The target was a TIGR04540 family protein from Clostridium.

Target sequence: MNNYILYPKSVVQLADEIKKLCDNYWQNNISADEVKKYIEIWARDTEFLFYNNEVKEESLNKSIKKIIGKKRINLIFTLLKK

Starting nanobody, numbered sequentially along the chain: QVQLVESGGGLVQAGGSLRLSCAASGSSSSFAPMGWYRQAPGKQRDFLAVIGSYGLAEYADSVKGRFTISRDNAKNTAYLQMNSLKVEDTAVYYCAAQLRGKPFQYYWGQGTQVTVSS

A model of the two together, with the target as the first chain:
């Protein structure tokens, strides 16, 4: 399960990877820890994901929010809490 | 003010190895992903490898298994170990890096020539 682009070059490319990550979680293909790991990698090394590097919903890139949708946003922040 | 300087290029026989270095300077800020690209005459610049701040690497399929990227964050330096070199690896090799906090701003070195002879 290393089929994710670790260093996406565009907002759309990252959003598509996040969708794939969330969908794989719902399909029971990856663990909650794997989801958290990839989100943390992107948050640290992909500067356009979170405004001011603040890992919270209100700081999430607006175009990414729009592409991935509310259900995936809710999943991500539920998993990041524990 | 950011500068990337590549070194380690040269002439090598097919089957040989070279190690390239890319030293980044000009800011106290951390660098986010650092990567290597190459361009042969008359061709587009090709992605080779990239490594992020956690040390996780990605490779182009054409070099996977032969090339290894690494980085020394304390020195702001990335390395490309190239093994089992082929004539088709002949190119100018470029380092690229992104400064943390500056999305979509990439810095490029001037390149170092690698020539693989048969």
């Amino acid at each position: 399960m290393n089929n994710y682009i670790l260093y996406p070059k565009s907002v759309v490319q990252l959003a598509d990877e996040i969708k794939k990550l969330c969908d794989n979680y719902w399909q029971n293909n990856i663990s909650a820890d794997e989801v958290k790991k990839y989100i943390e990698i992107w948050a640290r090394d992909t500067e356009f994901l979170f405004y001011n590097n603040e890992v919270k919903e209100e700081s999430l890139n607006k175009s990414i929010k729009k592409i991935i949708g509310k259900k995936r946003i809710n999943l991500i922040f539920t998993l990041l809490k524990k | 003010q950011v500068q990337l300087v590549e070194s380690g290029g040269g002439l090598v026989q097919a089957g040989g190895s070279l190690r390239l270095s890319c030293a980044a300077s000009g800011s106290s800020s951390s660098f986010a992903p650092m990567g290597w690209y190459r361009q042969a005459p008359g061709k587009q610049r090709d992605f080779l490898a990239v490594i992020g701040s956690y040390g996780l690497a990605e490779y182009a399929d054409s070099v996977k298994g032969r090339f290894t990227i690494s980085r020394d964050n304390a020195k702001n330096t990335a390395y490309l170990q190239m093994n089992s070199l082929k004539v088709e690896d002949t190119a100018v090799y470029y380092c690229a890096a992104q400064l943390r906090g500056k999305p979509f701003q990439y810095y490029w070195g001037q390149g170092t020539q690698v020539t693989v002879s048969s």

All structures and effects on binding described here were computed, and are best read as plausible estimates from structure prediction rather than as measurements.

## Variant 1

With G52M/Y54E in CDR2, the binder was predicted to hold the target less firmly than the starting design, which remained the incumbent. Binder Gly52 had made a backbone hydrogen bond to target Tyr7, and binder Tyr54 had packed against target Ile41 and Arg44. The variant could not be placed reliably. Methionine may have crowded a close backbone approach, although the loss of the aromatic ring could also have mattered.

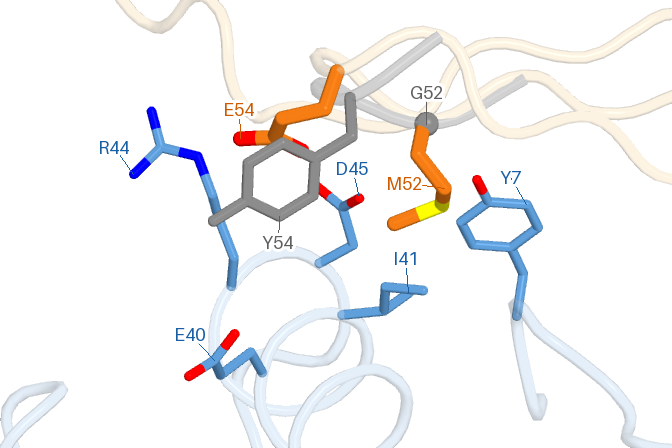
G52M/Y54E overlaid on the earlier pose near target Tyr7, Ile41 and Arg44, with old side chains gray, new ones orange and target residues blue. Dashes in these pictures mark polar contacts in a single prediction; a bond that most other predictions lack is treated as absent in the text.

## Variant 2

The CDR2 pair V50F/S53V tended to improve predicted binding and was carried forward. Binder Phe50, like valine before it, lay against target Tyr7, plausibly offering that ring a broader surface. Binder Val53 gave up the serine's hydrogen bonds to target Arg44 and Asp45. Elsewhere, binder Glu58 gained a hydrogen bond to the target Tyr7 backbone, and binder Phe104 reached target Lys9 and Ser10. Gains along this stretch may have outweighed the polar losses.

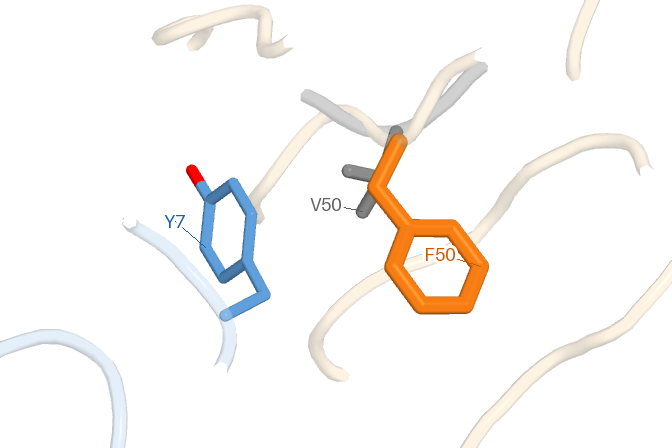
V50F beside target Tyr7.

## Variant 3

The G101N/F104S variant seemed, as modelled, to bind far less strongly than the incumbent and was discarded. In CDR3, the Gly101 backbone had hydrogen-bonded to target Glu47, while binder Phe104 had covered target Lys9, Ser10, Val11 and Phe48. No dependable pose emerged. A small polar serine probably could not replace the ring's packing, but its effect was not separated from that of the asparagine.

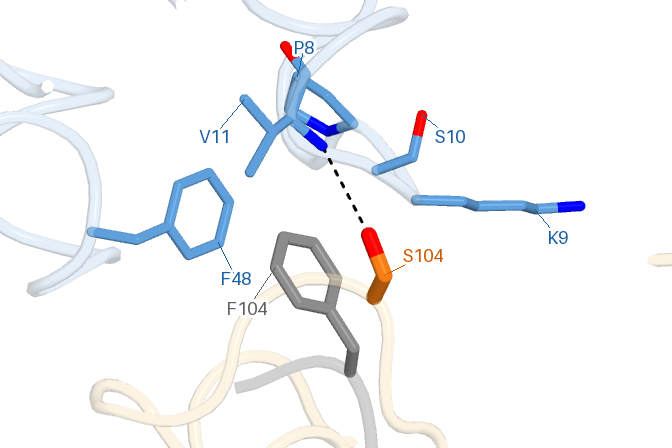
F104S with target Pro8, Lys9, Ser10, Val11 and Phe48.

## Variant 4

With A32G/G101Y, the binder was expected to hold the target more firmly, and it became the incumbent. In CDR1, Gly32 grazed target Asp45, whereas alanine had made no lasting contact. In CDR3, Tyr101 packed against target Glu47 in place of the glycine's backbone hydrogen bond. Binder Pro33 also gained packing on target Asp45 and Thr46, and binder Val53 formed a backbone hydrogen bond to that aspartate, suggesting a closer fit around this target loop.

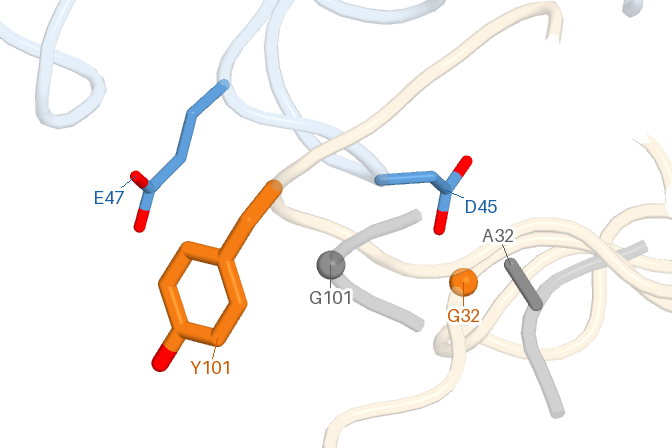
A32G/G101Y near target Asp45 and Glu47.

## Variant 5

L56G/P103L greatly worsened predicted binding and was not retained. Leu56 in CDR2 had rested on target Leu6 and Ile41 while its backbone bonded to target Tyr7, and Pro103 in CDR3 had lain against target Phe48. The variant's position was uncertain. Introducing a glycine and removing a proline may have loosened both loops, in addition to altering their hydrophobic contacts.

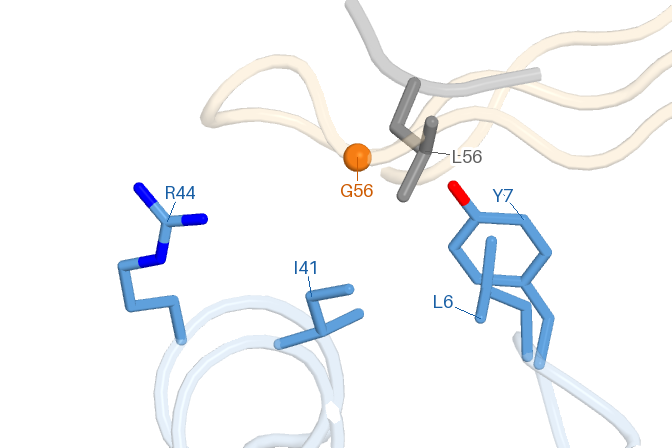
L56G among target Leu6, Tyr7, Ile41 and Arg44.

## Variant 6

The L56V/Y101K variant appeared in the prediction to bind about as strongly as the incumbent, which was kept. Binder Val56 preserved the backbone hydrogen bond to target Tyr7 but no longer packed against target Leu6 and Ile41. Binder Lys101 only brushed target Glu47, forming no salt bridge despite the opposite charges. Neither the leucine's reach nor the tyrosine's ring therefore seemed essential.

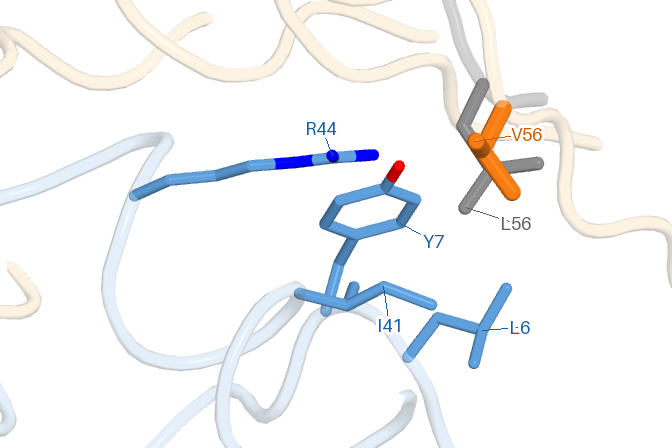
L56V with target Leu6, Tyr7, Ile41 and Arg44.

## Variant 7

With F50L/F104R, the modelled binder held the target far less firmly, and the incumbent stood. Binder Phe50 had contacted target Tyr7, and binder Phe104 had spanned target Pro8 through Val11, Leu14 and Phe48. No convincing arrangement was found without these rings. Arginine may have been poorly suited to a partly hydrophobic patch beside the positive target Lys9, though the leucine could have contributed.

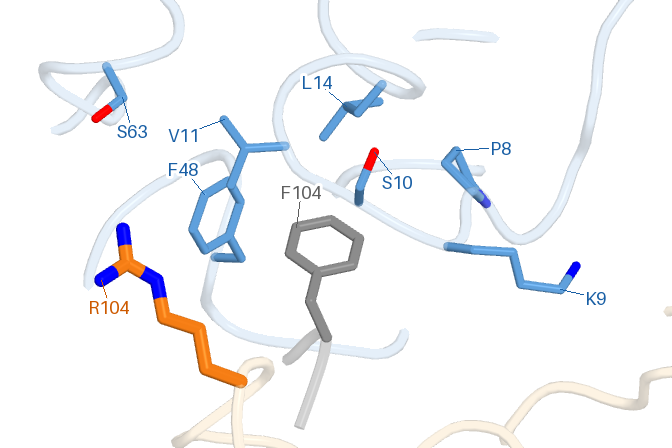
F104R overlaid on the earlier pose near target Pro8, Lys9, Val11, Leu14 and Phe48.

## Variant 8

P33R/L99I/R100P sharply weakened computed binding and was dropped. In CDR1, Arg33 hydrogen-bonded to target Thr46 and the backbone of target Tyr7 and Pro8, but lacked the proline's packing on target Asp45. In CDR3, Ile99 remained marginal, as leucine had been. Binder Arg100 had formed a salt bridge with target Glu47 and hydrogen bonds to target Arg44, Glu47 and Asn53, whereas proline merely skimmed Glu47. Proline's lack of both charge and a backbone NH offered one plausible explanation.

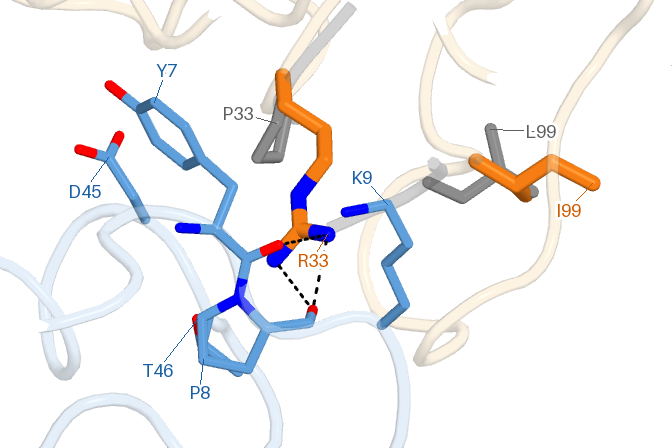
P33R/L99I near target Tyr7, Pro8, Asp45 and Thr46.

## Variant 9

The Y54N/F104M variant was predicted to bind much less strongly than the incumbent and was set aside. It removed the CDR2 ring that had rested on target Arg44 and the CDR3 ring that had covered the patch around target Val11 and Phe48. New contacts could not be assigned with confidence. Asparagine offers less packing surface and methionine is more flexible, so either might have loosened the fit.

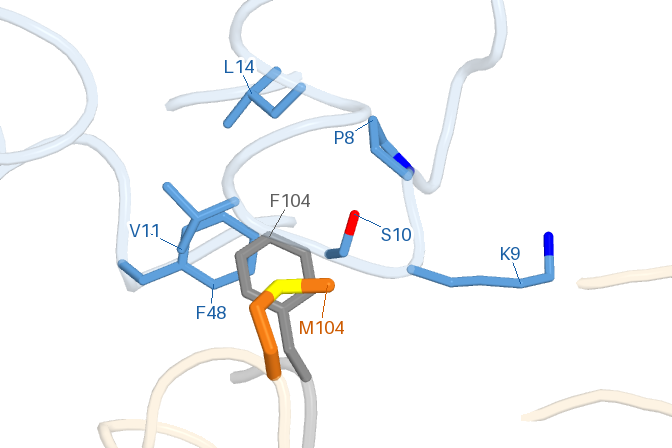
F104M with target Pro8 through Val11, Leu14 and Phe48.

## Variant 10

With G32D/L99V, the binder was computed to hold the target far less firmly, and neither substitution was kept. Binder Asp32 placed a negative charge near target Asp45, and binder Val99 lost the leucine's faint contact with target Thr46. Binder Pro33 no longer packed on target Asp45 and Thr46, and the backbone bond from binder Val53 to that aspartate disappeared. These losses were consistent with charge repulsion, although the substitutions were not tested separately.

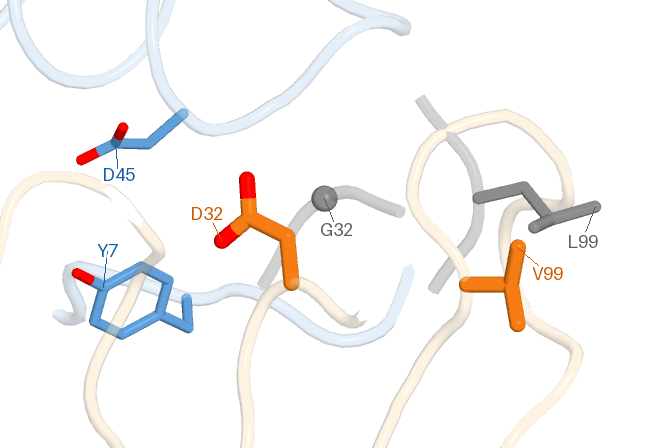
G32D/L99V near target Tyr7 and Asp45.

## Variant 11

The CDR3 combination Y101T/P103T/Q105K tended to improve predicted binding and gave the new incumbent. Binder Thr101 exchanged the tyrosine's packing for backbone-to-backbone hydrogen bonds with target Glu47 and Phe48. Binder Thr103 touched that phenylalanine more lightly than proline had, and position 105 stayed out of steady contact. Binder Lys102 gained packing on target Tyr51, and binder Tyr106 bonded to the target Pro8 backbone. The new main-chain pairing may have outweighed the hydrogen bonds that binder Arg100 lost to target Glu47 and Asn53.

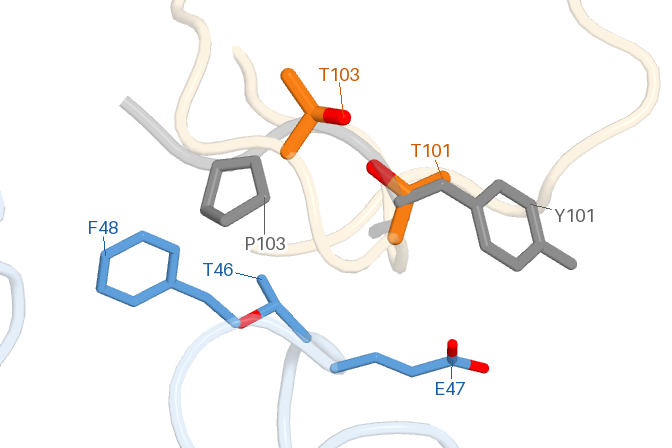
Y101T/P103T beside target Thr46, Glu47 and Phe48.

## Variant 12

The G52S/Y106L variant seemed, as computed, to bind far less strongly than the incumbent and was rejected. Binder Gly52 had bonded through its backbone to target Tyr7, while Tyr106 in CDR3 had bonded to target Pro8 and packed against target Lys9. The complex could not be modelled reliably. Even serine may have been too large at position 52, but a cost from the leucine could not be excluded.

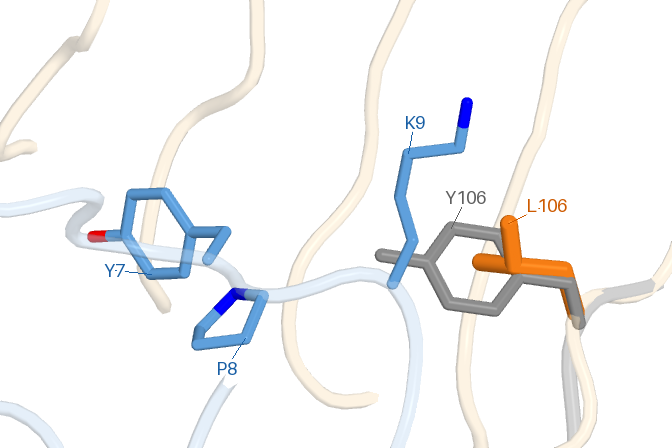
Y106L overlaid on the earlier pose near target Tyr7, Pro8 and Lys9.

## Variant 13

With F50Y/F104L, the binder was predicted to hold the target much less firmly, leaving the incumbent unchanged. Binder Tyr50 still lay against target Tyr7, and binder Leu104 kept target Lys9, Ser10 and Phe48 while losing Pro8. These modest contact changes did not explain so large a decline. One possibility was that the added hydroxyl at position 50 was buried without a partner.

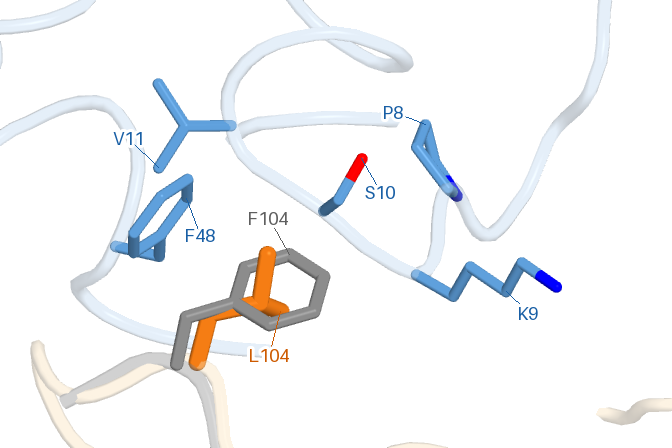
F104L with target Pro8 through Val11 and Phe48.

## Variant 14

I51T/G52D in CDR2 severely worsened modelled binding and was discarded. Binder Ile51 had only grazed target Tyr7, to which binder Gly52 had hydrogen-bonded. No trustworthy pose was obtained. As with methionine and serine, a side chain at position 52 may have obstructed the backbone's approach, while threonine could have disturbed the nanobody's own packing.

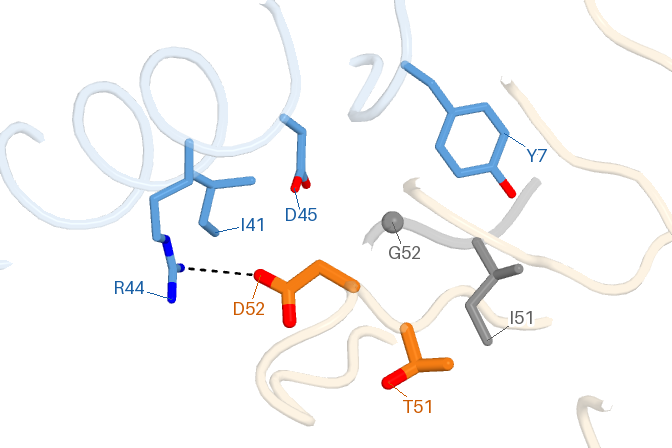
I51T/G52D near target Tyr7, Ile41, Arg44 and Asp45.

## Variant 15

The E58D/F104L variant appeared in the prediction to bind less strongly than the incumbent and was not adopted. In CDR2, Asp58 kept the hydrogen bond to the target Leu6 backbone but lost the glutamate's bond to target Tyr7 and its packing on target Ile5. Binder Leu104 again lacked contact with target Pro8, to which binder Tyr106 also stopped bonding. The shorter acid may have had too little reach, although its effect was not isolated.

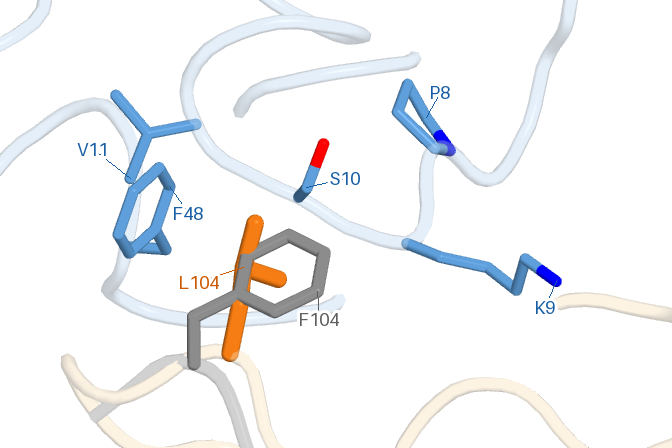
F104L beside target Pro8, Lys9, Ser10, Val11 and Phe48.

## Variant 16

With G52L/T101S/Y106N, the binder was expected to hold the target far less firmly, and the incumbent was retained. The replaced residues had all made hydrogen bonds: Gly52 to target Tyr7, Thr101 to target Glu47 and Phe48, and Tyr106 to target Pro8. The variant's placement was unresolved. Crowding at position 52 was again plausible, though either CDR3 substitution might have added to the loss.

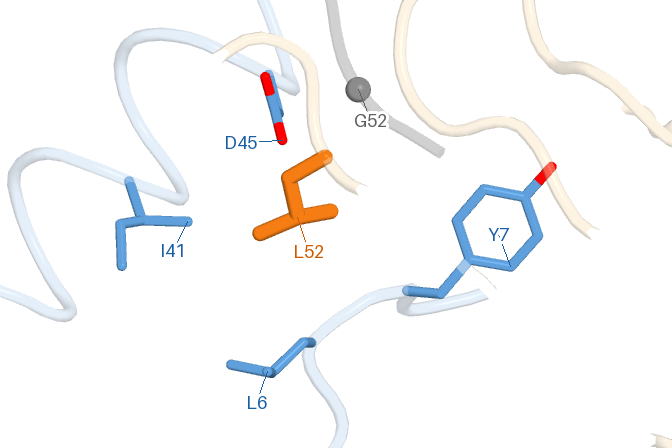
G52L among target Leu6, Tyr7, Ile41 and Asp45.

## Variant 17

F104I/Y106I tended to leave predicted binding alone and was not carried forward. Binder Ile104 packed against target Lys9, Ser10 and Phe48, while binder Ile106 kept contact with that lysine, now joined by binder Phe50. Both substituted positions lost their contacts with target Pro8. Aromatic rings were thus apparently dispensable in this combination, and losing target Pro8 was unlikely by itself to explain the declines of the Leu104 variants.

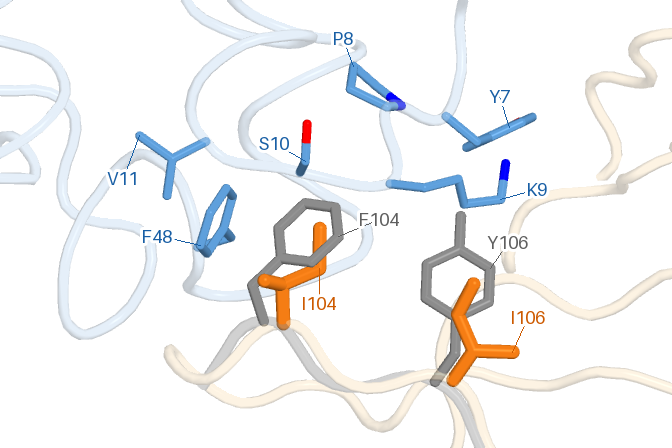
F104I/Y106I with target Tyr7 through Val11 and Phe48.

## Variant 18

The V53S variant was predicted to bind more strongly than the incumbent and replaced it. Restoring this CDR2 serine preserved the backbone hydrogen bond to target Asp45 and exchanged the valine's packing for a side-chain hydrogen bond. A hydroxyl presumably suited the carboxylate better than methyl groups did. This single substitution also suggested that the earlier gain from V50F/S53V had come from the phenylalanine.

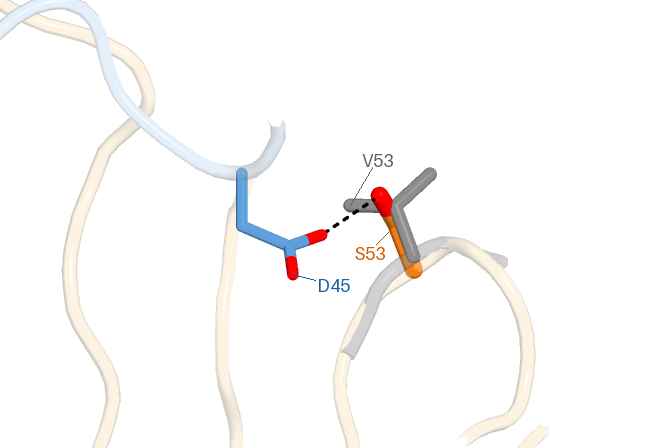
V53S beside target Asp45.

## Variant 19

With L56F/E58Q in CDR2, the modelled binder held the target far less firmly, and both substitutions were rejected. Binder Phe56 kept the leucine's contacts with target Leu6, Tyr7 and Ile41. Binder Gln58 bonded to the backbone of target Tyr4 and Leu6 instead of Leu6 and Tyr7, and lost packing on target Ile5, while binder Tyr106 gained a bond to the target Tyr7 backbone. A neutral amide may have replaced the carboxylate poorly, but the contacts did not account for the size of the decline.

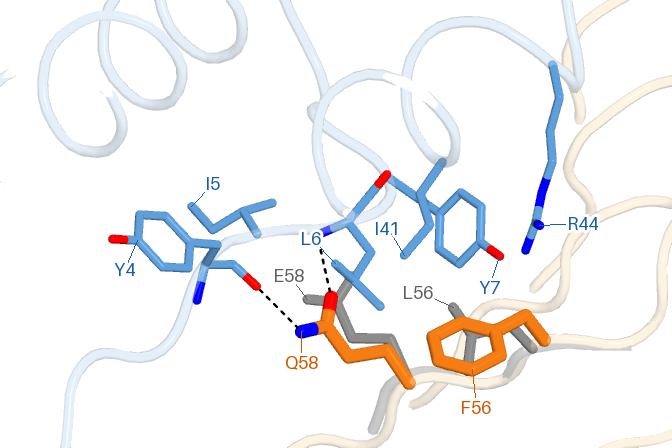
L56F/E58Q near target Tyr4 through Tyr7, Ile41 and Arg44.

## Final design and target preferences

Variant 18 was the best design overall, with a confidently modelled interface and far better predicted binding than the start. Its net substitutions were A32G/V50F/G101T/P103T/Q105K.

Final sequence: QVQLVESGGGLVQAGGSLRLSCAASGSSSSFGPMGWYRQAPGKQRDFLAFIGSYGLAEYADSVKGRFTISRDNAKNTAYLQMNSLKVEDTAVYYCAAQLRTKTFKYYWGQGTQVTVSS

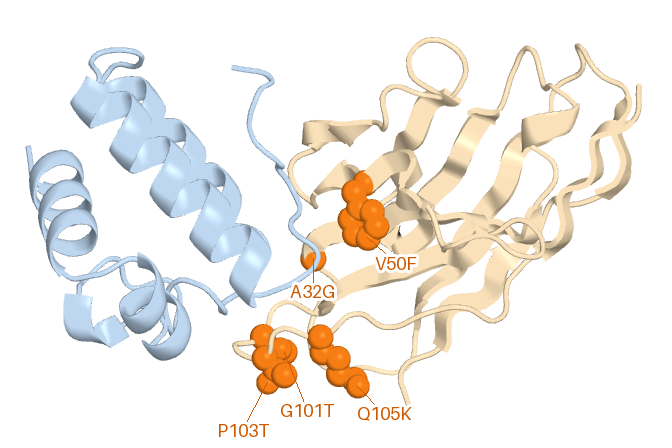
The whole final complex, with the target pale blue, the binder pale orange and side chains that differ from the start as orange spheres.

The predictions favored a binder that engaged both the target's Ile5 to Val11 stretch and its Arg44 to Phe48 stretch, relying heavily on hydrogen bonds involving backbone atoms. Around target Tyr7, they favored phenylalanine at binder position 50, glycine at 52, leucine or valine at 56 and glutamate at 58. Near target Arg44 and Asp45, they favored a small uncharged residue at binder position 32, packing from Pro33 and Tyr54, and a serine hydroxyl at 53, the only preference isolated by a single substitution.

In CDR3, the favored design kept Arg100 against target Arg44 to Thr46, paired the Thr101 backbone with target Glu47 and Phe48, and laid Lys102 against target Tyr51. The patch formed by target Lys9, Ser10 and Phe48 suited hydrophobic packing from binder Phe104 and Tyr106, or from isoleucine at both positions.

The predictions disfavored variants with a side chain at binder position 52, an acid at 32, glycine at 56, aspartate or glutamine at 58, proline at 100, leucine or tyrosine at 50, or serine, arginine, methionine or leucine at 104. Each was tested alongside other substitutions, so these cautions remained inferences.